A serine in a conserved Asp-Ser-Leu motif is the signature of acyl carrier protein, anchoring the arm that holds growing fatty acid chains. The target here was a eukaryotic acyl carrier protein, and the site ran from that serine across a mostly helical surface where acidic side chains surround a small hydrophobic patch.

Target sequence: MQAVRAAVLKRMRVGVTAPWVQAPVVTNASRLFSAEAHGTYLDKHVVTDRVLSVVKKMQKVDSAKVTPNAHFQNDLGLDSLDTVEVVMAFEEEFAIEIPDADADKITSCADAIEYIASQPRAK

The binder was a nanobody of 115 residues.

Starting sequence: QLQLVESGGGLVQAGGSMRLSCAASRNIRYAIMGWHRQAPGKQRELVAKIARRVAYYADSVKGRFTISRDNTKNTVYLQMNSLKVEDTAVYYCAASGPLSEDYYWGQGTQVTVSS

The two are predicted to dock like this:
Amino acid sequence: MQAVRAAVLKRMRVGVTAPWVQAPVVTNASRLFSAEAHGTYLDKHVVTDRVLSVVKKMQKVDSAKVTPNAHFQNDLGLDSLDTVEVVMAFEEEFAIEIPDADADKITSCADAIEYIASQPRAK
Amino acid sequence: QLQLVESGGGLVQAGGSMRLSCAASRNIRYAIMGWHRQAPGKQRELVAKIARRVAYYADSVKGRFTISRDNTKNTVYLQMNSLKVEDTAVYYCAASGPLSEDYYWGQGTQVTVSS
Repeated sequence: MQAVRAAVLKRMRVGVTAPWVQAPVVTNASRLFSAEAHGTYLDKHVVTDRVLSVVKKMQKVDSAKVTPNAHFQNDLGLDSLDTVEVVMAFEEEFAIEIPDADADKITSCADAIEYIASQPRAK
Repeated sequence: QLQLVESGGGLVQAGGSMRLSCAASRNIRYAIMGWHRQAPGKQRELVAKIARRVAYYADSVKGRFTISRDNTKNTVYLQMNSLKVEDTAVYYCAASGPLSEDYYWGQGTQVTVSS
């Protein structure tokens, strides 16, 4: 039984104790078993919706300004630390690891959408 | 569950240096790691935090303290230089998920700076 679950960095929890668990990313074996699933990529519209949802979780971000082309700094007012945090949130959301060189190029929602949509391991 | 264990605190003279360590029981690659401190009679305050390779410092420690992380050891460090009596506090290691308001805390380590 192979409900592969990406590690849940929690959220959380309020009050007493919140377990924070970072589980290793596991390749989705059920996708690999499918005859049609060679390097199955997420649909770009699905990636777009999920990227925008992640960005809207930023407390300092006006959700009305979050568009598929929004620039993190110029349009959303995020500083360099905020930008790194949102990229880390993309890694968590899609269960991928983004190398530093690639992460440094992600400065907008559009950049994130293009990068993630090109990742055959994104879930 | 994530456990954080601080070490390296103690007594140091003003002008001296000290390095705190925080060992995490699990992989911290996706975590925002930080150091907070609480001086007697004061509220706990953020000292420094690090996301991936990018660090933030409180104005009171900027230029004197350096936060760093070693993901292969699941450890975060706080190098404290040019220590002042005002730096005396219990220092707490903290971890959170990206964009999360929930924090996991260590038990703290006492740093005492004598004049």

Residues are numbered sequentially along each chain, without an antibody numbering scheme. All structures and effects were computed rather than measured, each effect reflecting how a predictive model rated the interface. Every design was compared with the running best, initially the starting sequence.

## Design 1: K49H

Binder Lys49, in CDR2, only grazed target Leu81 and Glu85. Replacing it with histidine was predicted to weaken binding, and the edit was dropped. The variant could not be placed reliably, but a shorter, mostly neutral side chain may be a poorer neighbour for the glutamate.

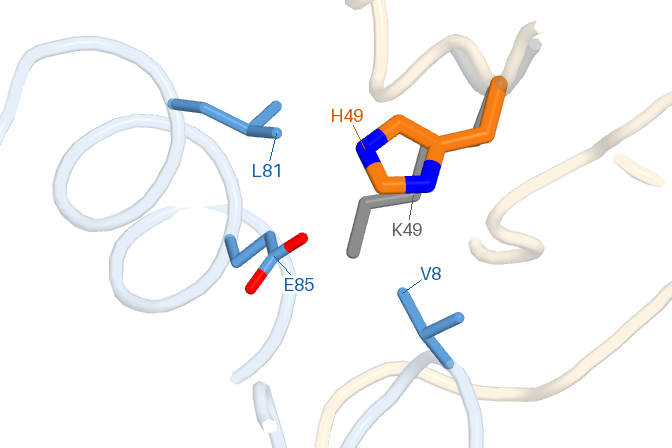
K49H, with the old side chain in gray, the new one in orange, and target Val8, Leu81 and Glu85 in blue. In every panel, a dashed line is a polar contact in that particular model; the description keeps to bonds found in a majority of the models.

## Design 2: R52V

Binder Arg52, also in CDR2, lay against target Val84, formed salt bridges with Glu91 and Asp100, and hydrogen-bonded to the backbone of Ile98. The predicted effect of valine was strongly negative, so arginine stayed. No dependable pose emerged, though valine clearly lacks the reach, charge and donor groups for those polar contacts.

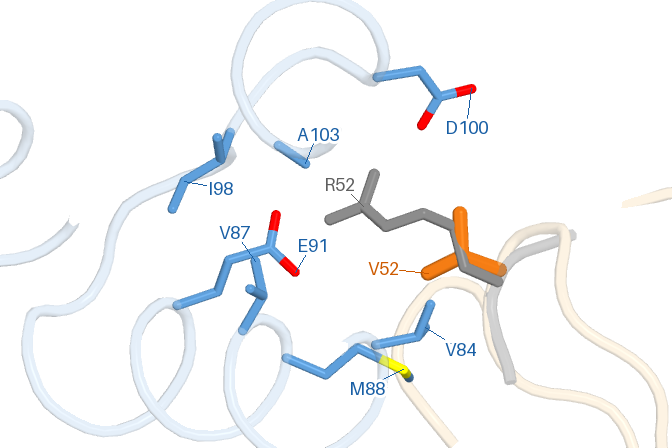
R52V laid onto the earlier pose, near target Val84, Glu91, Ile98 and Asp100.

## Design 3: R53S

Next door, binder Arg53 rested on target Asp100 and paired its charge with Asp100 and Asp104. Serine was predicted to be neutral and was not adopted. It hardly reached Asp100, and the binder shifted, losing some packing against target Ala18 and Trp20. The salt bridges at this position apparently added little.

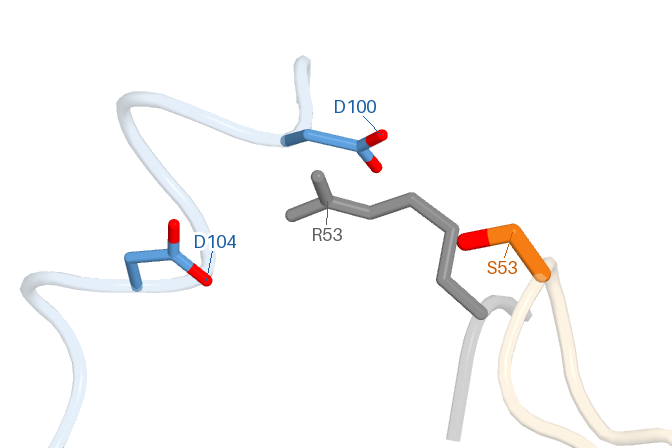
R53S beside target Asp100 and Asp104.

## Design 4: A51Y

Binder Ala51, in CDR2, sat at the edge of contact with target Leu81, Val84, Glu85 and Met88. Tyrosine was predicted to be highly deleterious and was discarded. The resulting pose was uncertain, but there was probably no room for a ring so close to the target helix.

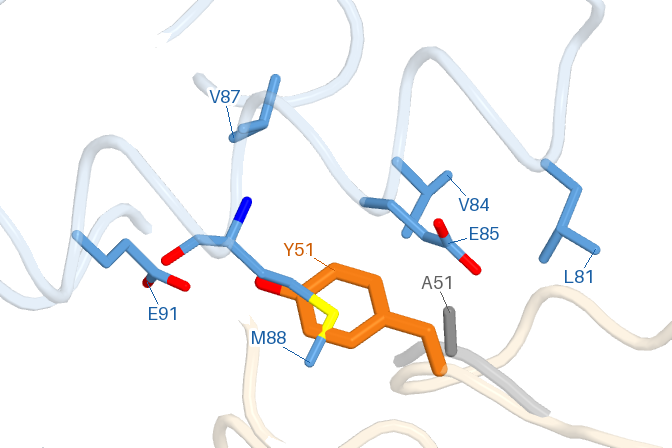
A51Y laid onto the earlier pose, near target Leu81, Val84, Glu85 and Met88.

## Design 5: S96I

In CDR3, binder Ser96 brushed target Trp20. Changing it to isoleucine had a negative predicted effect, and serine was kept. With no trustworthy pose and so little interaction to begin with, the contacts did not explain the result.

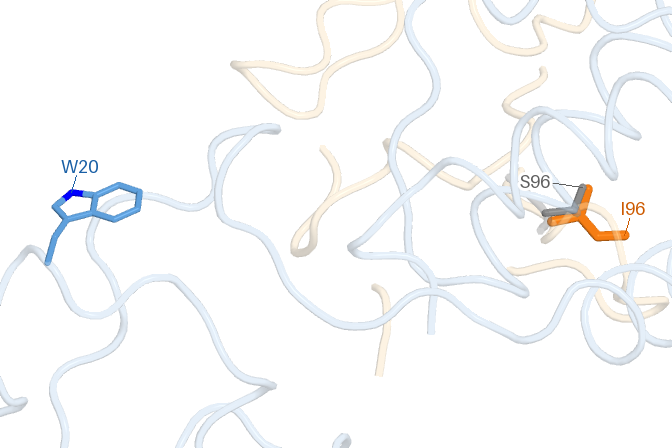
S96I beside target Trp20.

## Design 6: R52I

This edit put isoleucine in place of binder Arg52, the partner of target Val84, Glu91, Ile98 and Asp100. It was predicted to weaken binding greatly and was rejected. The binder's placement was unresolved, but isoleucine presumably shared valine's inability to engage the acids.

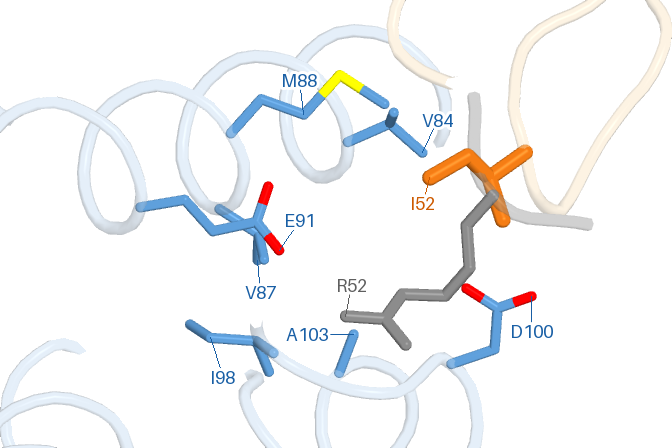
R52I with target Val84, Glu91, Ile98 and Asp100.

## Design 7: R52F

Phenylalanine came next at binder position 52, where arginine bridged target Glu91 and Asp100. The predicted effect was strongly negative, leaving the running best unchanged. There was no reliable structure to inspect, but bulk alone seemed no substitute for charge and hydrogen bonding.

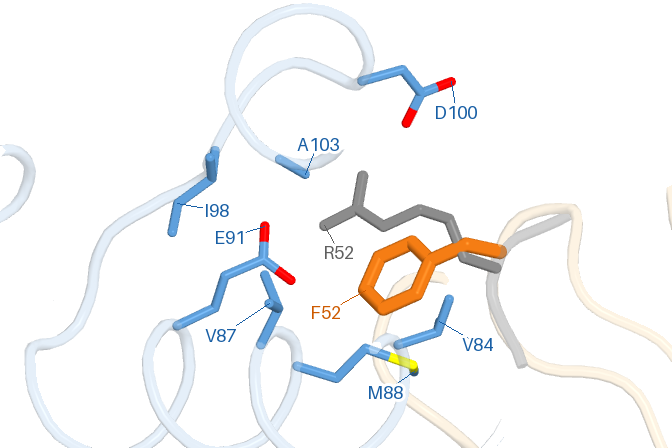
R52F laid onto the earlier pose, near target Val84, Met88, Glu91 and Asp100.

## Design 8: R52L

Besides its polar contacts, binder Arg52 leaned on target Val84. Leucine in its place was predicted to be severely deleterious and was set aside. The pose was again doubtful. Leucine resembles arginine's hydrocarbon stem, which suggests that the missing piece was the charged tip.

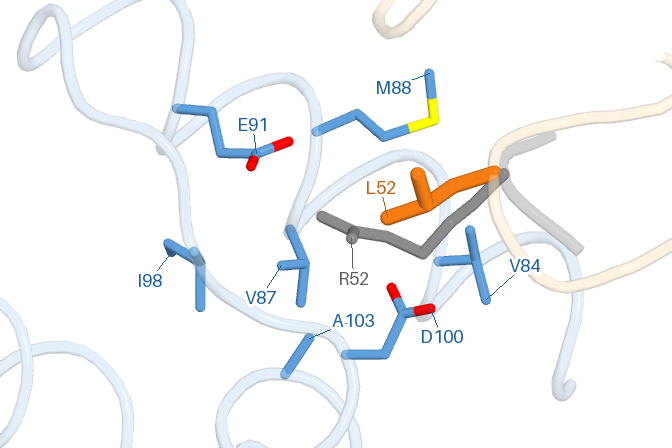
R52L laid onto the earlier pose, near target Val84, Val87, Glu91 and Asp100.

## Design 9: R52G

Glycine removed the side chain of binder Arg52, which had stretched past target Val84 to Glu91, Ile98 and Asp100. Binding was predicted to weaken sharply, and arginine remained. Although no firm pose resulted, the outcome argued that crowding alone could not account for the losses at this position.

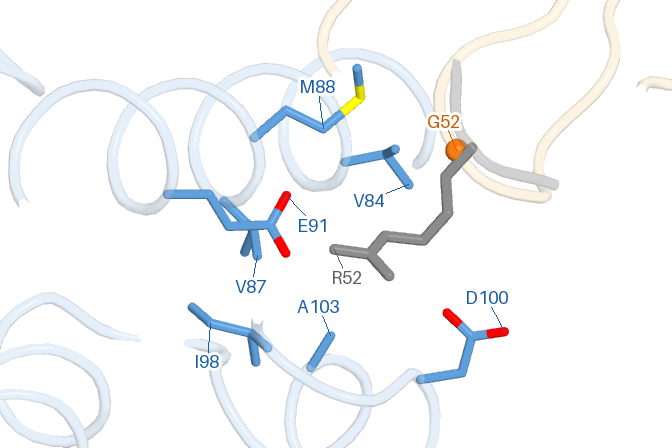
R52G with target Val84, Glu91, Ile98 and Asp100.

## Design 10: Y56K

Binder Tyr56, in CDR2, made only glancing contact with target Leu81. Lysine was predicted to strengthen binding greatly, and this design became the running best.

Lys56 formed a salt bridge with target Asp79, in the loop just before the signature Ser80, and settled against Leu81. Elsewhere, binder Val54 gained contact with Ser80 and the backbone of binder Leu99 hydrogen-bonded to target Glu85, while binder Tyr30 lost its packing against target Glu91. The likely source of the gain was a flexible, positive side chain reaching an acid that tyrosine had left unengaged.

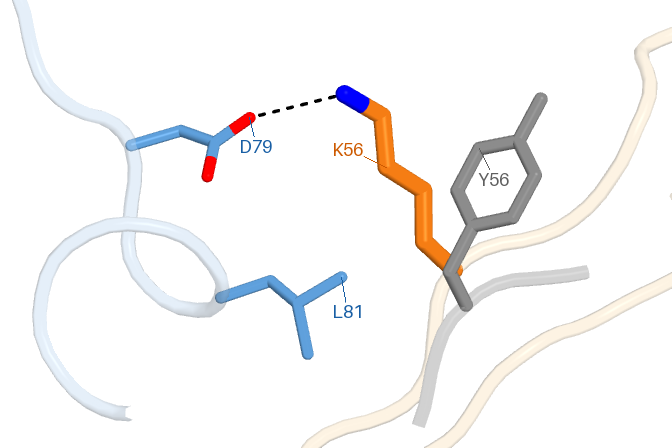
Y56K beside target Asp79 and Leu81.

## Design 11: V54T

Binder Val54, in CDR2, nestled against target Ser80, Leu81 and Val84. The predicted effect of threonine was negligible, so valine was retained. Thr54 kept the contacts with Ser80 and Leu81 but lost Val84, its similar branched shape apparently being enough.

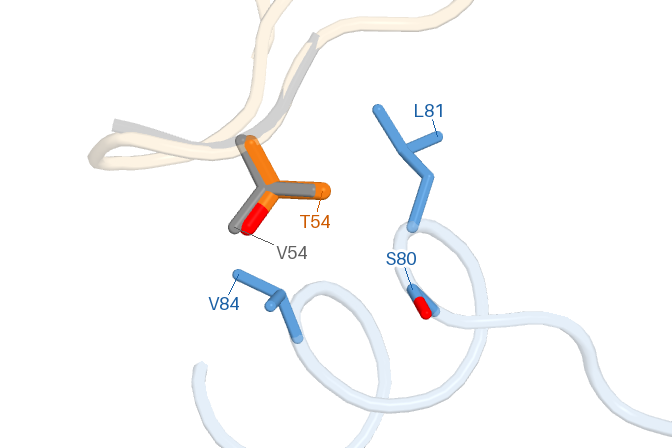
V54T with target Ser80, Leu81 and Val84, the old binder laid onto the new pose.

## Design 12: Y30K

In the running best, binder Tyr30 of CDR1 lay against target Glu97 and hydrogen-bonded to it. Lysine was predicted to be beneficial and was carried forward alongside Y56K.

The pose shifted, and Lys30 only skimmed target Met88 and Glu97, so direct contacts did not explain the gain. Extra positive charge near an acidic surface may have helped at longer range.

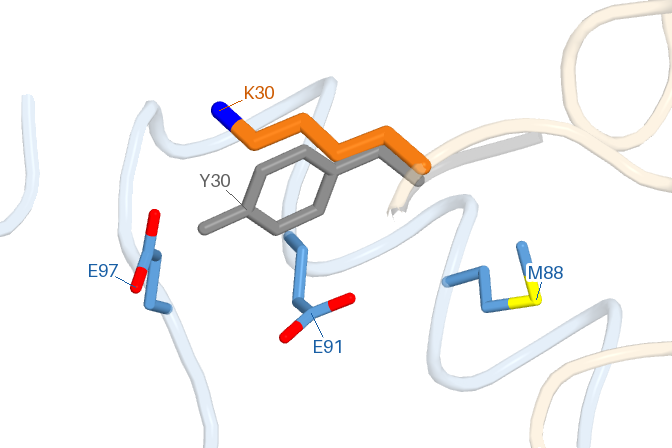
Y30K with target Met88, Glu91 and Glu97.

## Design 13: R52G

With both new lysines present, binder Arg52 touched target Val84 and Met88 and kept its polar links to Glu91, Asp100 and the Ile98 backbone. In this setting, glycine had a strongly negative predicted effect and was not kept.

Gly52 scarcely met Val84 and Met88. The binder also moved, its Leu99 giving up target Met58 and Glu85 for Glu92. Positive charge elsewhere evidently could not replace a well-placed arginine.

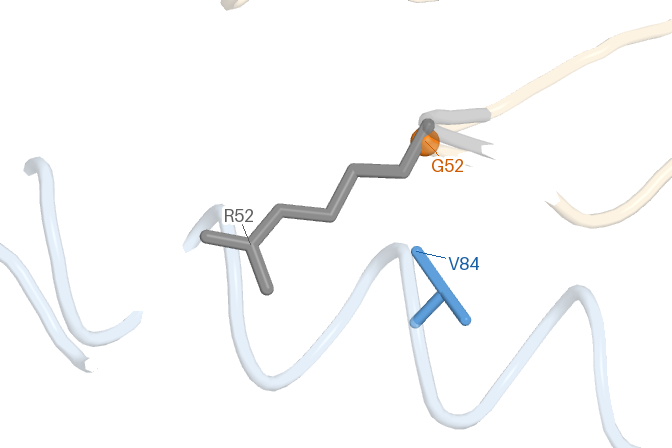
R52G beside target Val84, the old binder laid onto the new pose.

## Design 14: L99V

Binder Leu99, in CDR3, fitted against target Met58, Glu85 and Ala89, with a hydrogen bond from its backbone to Glu85. Valine was predicted to weaken binding, and leucine stayed. Val99 made only faint contact with target Ala89 and Glu92, and was probably too short to fill the space toward Met58.

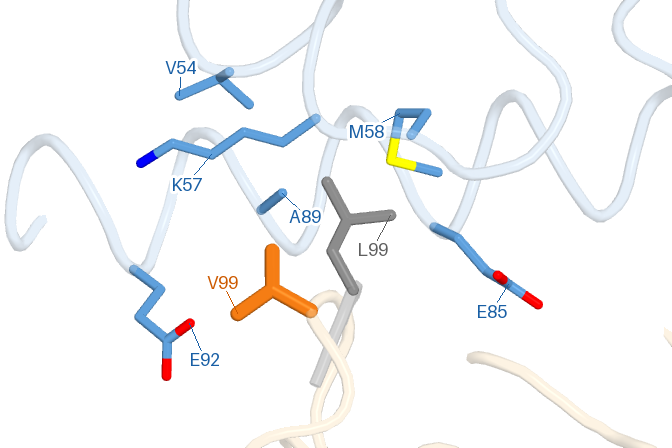
L99V with target Met58, Glu85, Ala89 and Glu92.

## Design 15: K56I

Binder Lys56 paired with target Asp79 and lay along Leu81. Exchanging it for isoleucine was predicted to be deleterious, so lysine was retained. Ile56 preserved the Leu81 contact without the salt bridge. Together with the tyrosine comparison, this pointed to charge as lysine's advantage.

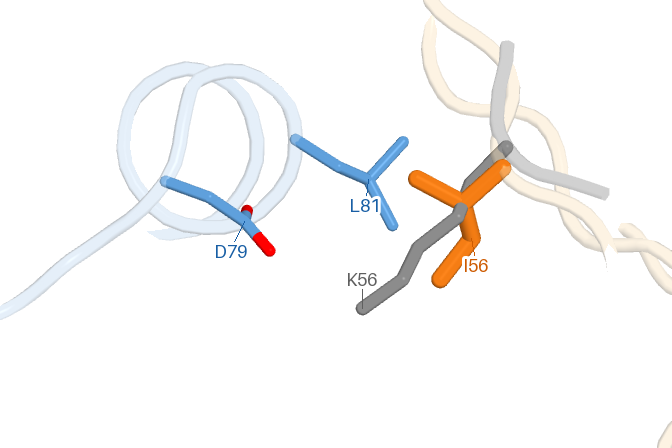
K56I beside target Asp79 and Leu81.

## Design 16: I32V

Binder Ile32, in CDR1, sat against target Glu85 and Met88. Trimming it to valine was predicted to be neutral, and the running best stood. Val32 held the same partners, while binder Leu99 picked up target Val86. Isoleucine's extra carbon seemed dispensable.

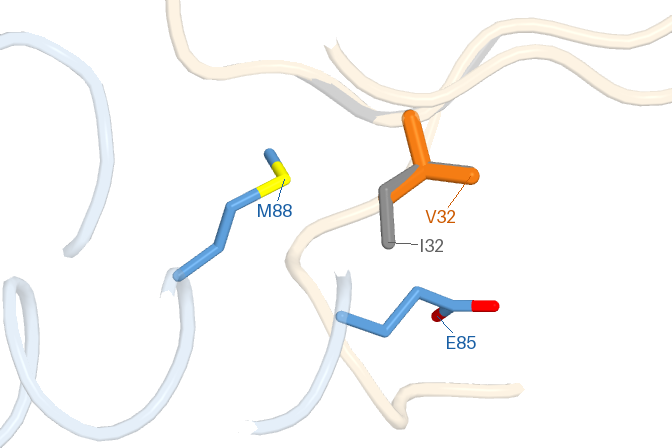
I32V with target Glu85 and Met88, the old binder laid onto the new pose.

## Design 17: A31Y

Binder Ala31, in CDR1, was just within reach of target Met88. The predicted effect of tyrosine was positive, and the edit joined the running best.

Tyr31 itself still had only marginal contact with Met88, but binder Arg29 gained a salt bridge with target Glu91 and packing against Glu97, contacts it had also made in the starting design. The benefit may have been indirect, through the way CDR1 was positioned.

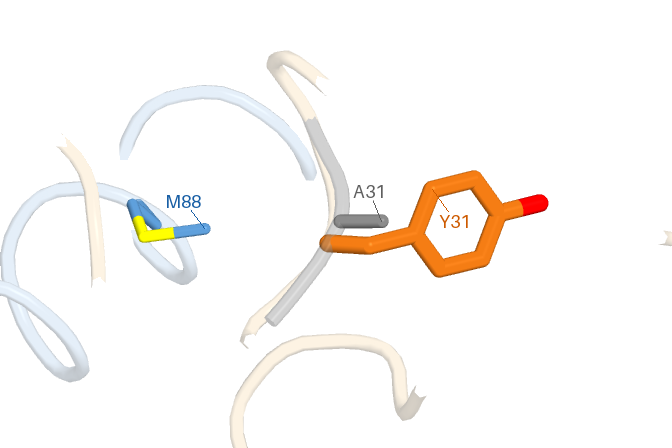
A31Y beside target Met88.

## Design 18: R52I

In the new running best, binder Arg52 still engaged target Val84, Glu91, Ile98 and Asp100. Isoleucine was predicted to be highly deleterious and was discarded.

Ile52 lay against Val84 and Met88 but made none of the polar contacts. Among other changes, binder Lys49 gained a salt bridge with target Glu85, while binder Leu99 lost its hydrogen bond to that residue. Hydrophobic packing apparently could not make up for arginine's polar network.

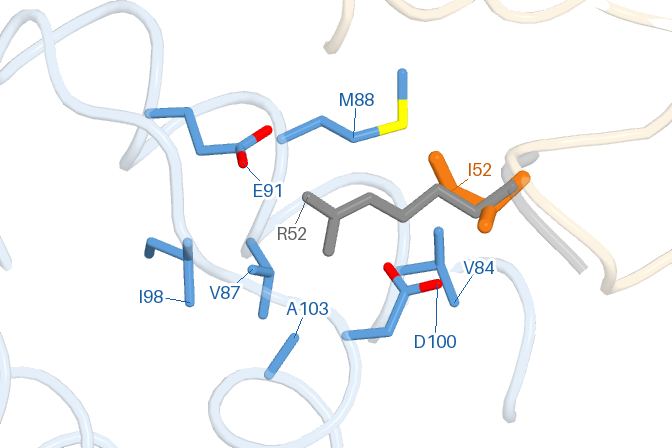
R52I with target Val84, Met88, Glu91 and Asp100.

## Design 19: P98S

Binder Pro98, in CDR3, pressed against target Glu85, Met88 and Ala89. Serine was predicted to weaken binding, and proline was kept.

Ser98 still touched Met88 and Ala89 and hydrogen-bonded to the target backbone at Glu85 and Ala89. The binder also gained contacts through CDR2, but its Leu99 lost both packing and hydrogen bonding with Glu85. Proline's rigid ring may have held the loop in a shape that seated this neighbour.

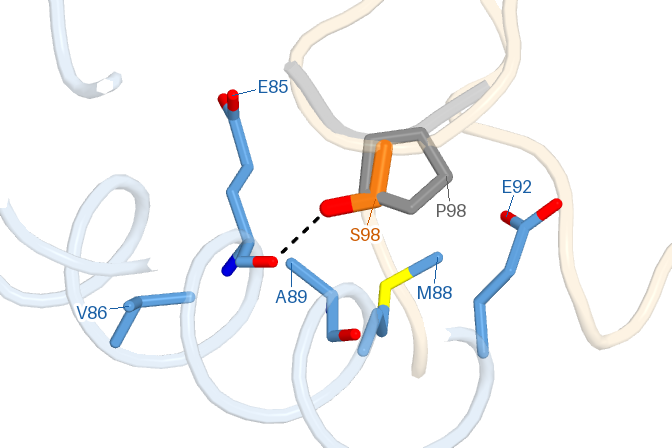
P98S with target Glu85, Met88 and Ala89.

## What this target wants

The best design overall was design 17, carrying Y30K+A31Y+Y56K. It was predicted to bind far more strongly than the start, and its interface was modelled with confidence.

Final sequence: QLQLVESGGGLVQAGGSMRLSCAASRNIRKYIMGWHRQAPGKQRELVAKIARRVAKYADSVKGRFTISRDNTKNTVYLQMNSLKVEDTAVYYCAASGPLSEDYYWGQGTQVTVSS

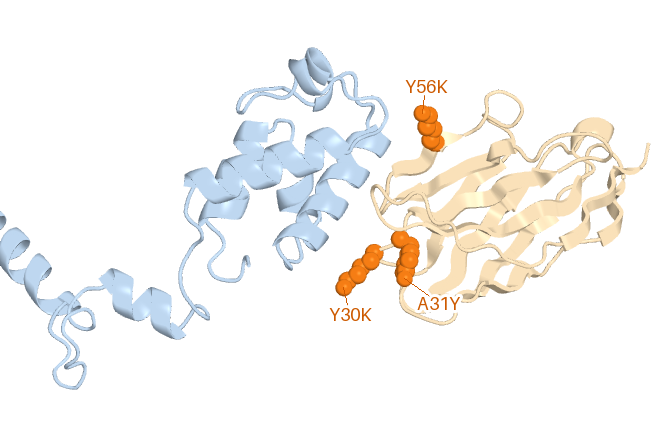
The final complex, with the target in pale blue, the binder in pale orange and the Y30K+A31Y+Y56K side chains as orange spheres.

The predictions favored precisely placed positive charges around a closely fitted hydrophobic centre. In CDR2, that meant arginine at binder position 52, reaching target Glu91, Asp100 and the Ile98 backbone, and lysine at 56, paired with target Asp79. In CDR3, they favored Pro98 and Leu99 against the target helix around Glu85 and Ala89, with the leucine extending to Met58. In CDR1, Lys30 and Tyr31 were preferred despite little direct contact.

There was latitude at binder positions 32, 53 and 54, which tolerated valine, serine and threonine respectively. The predictions most strongly disfavored hydrophobic residues or glycine at 52 and a bulky tyrosine in place of the small Ala51. They also went against histidine at 49, isoleucine at 56 or 96, serine at 98 and valine at 99.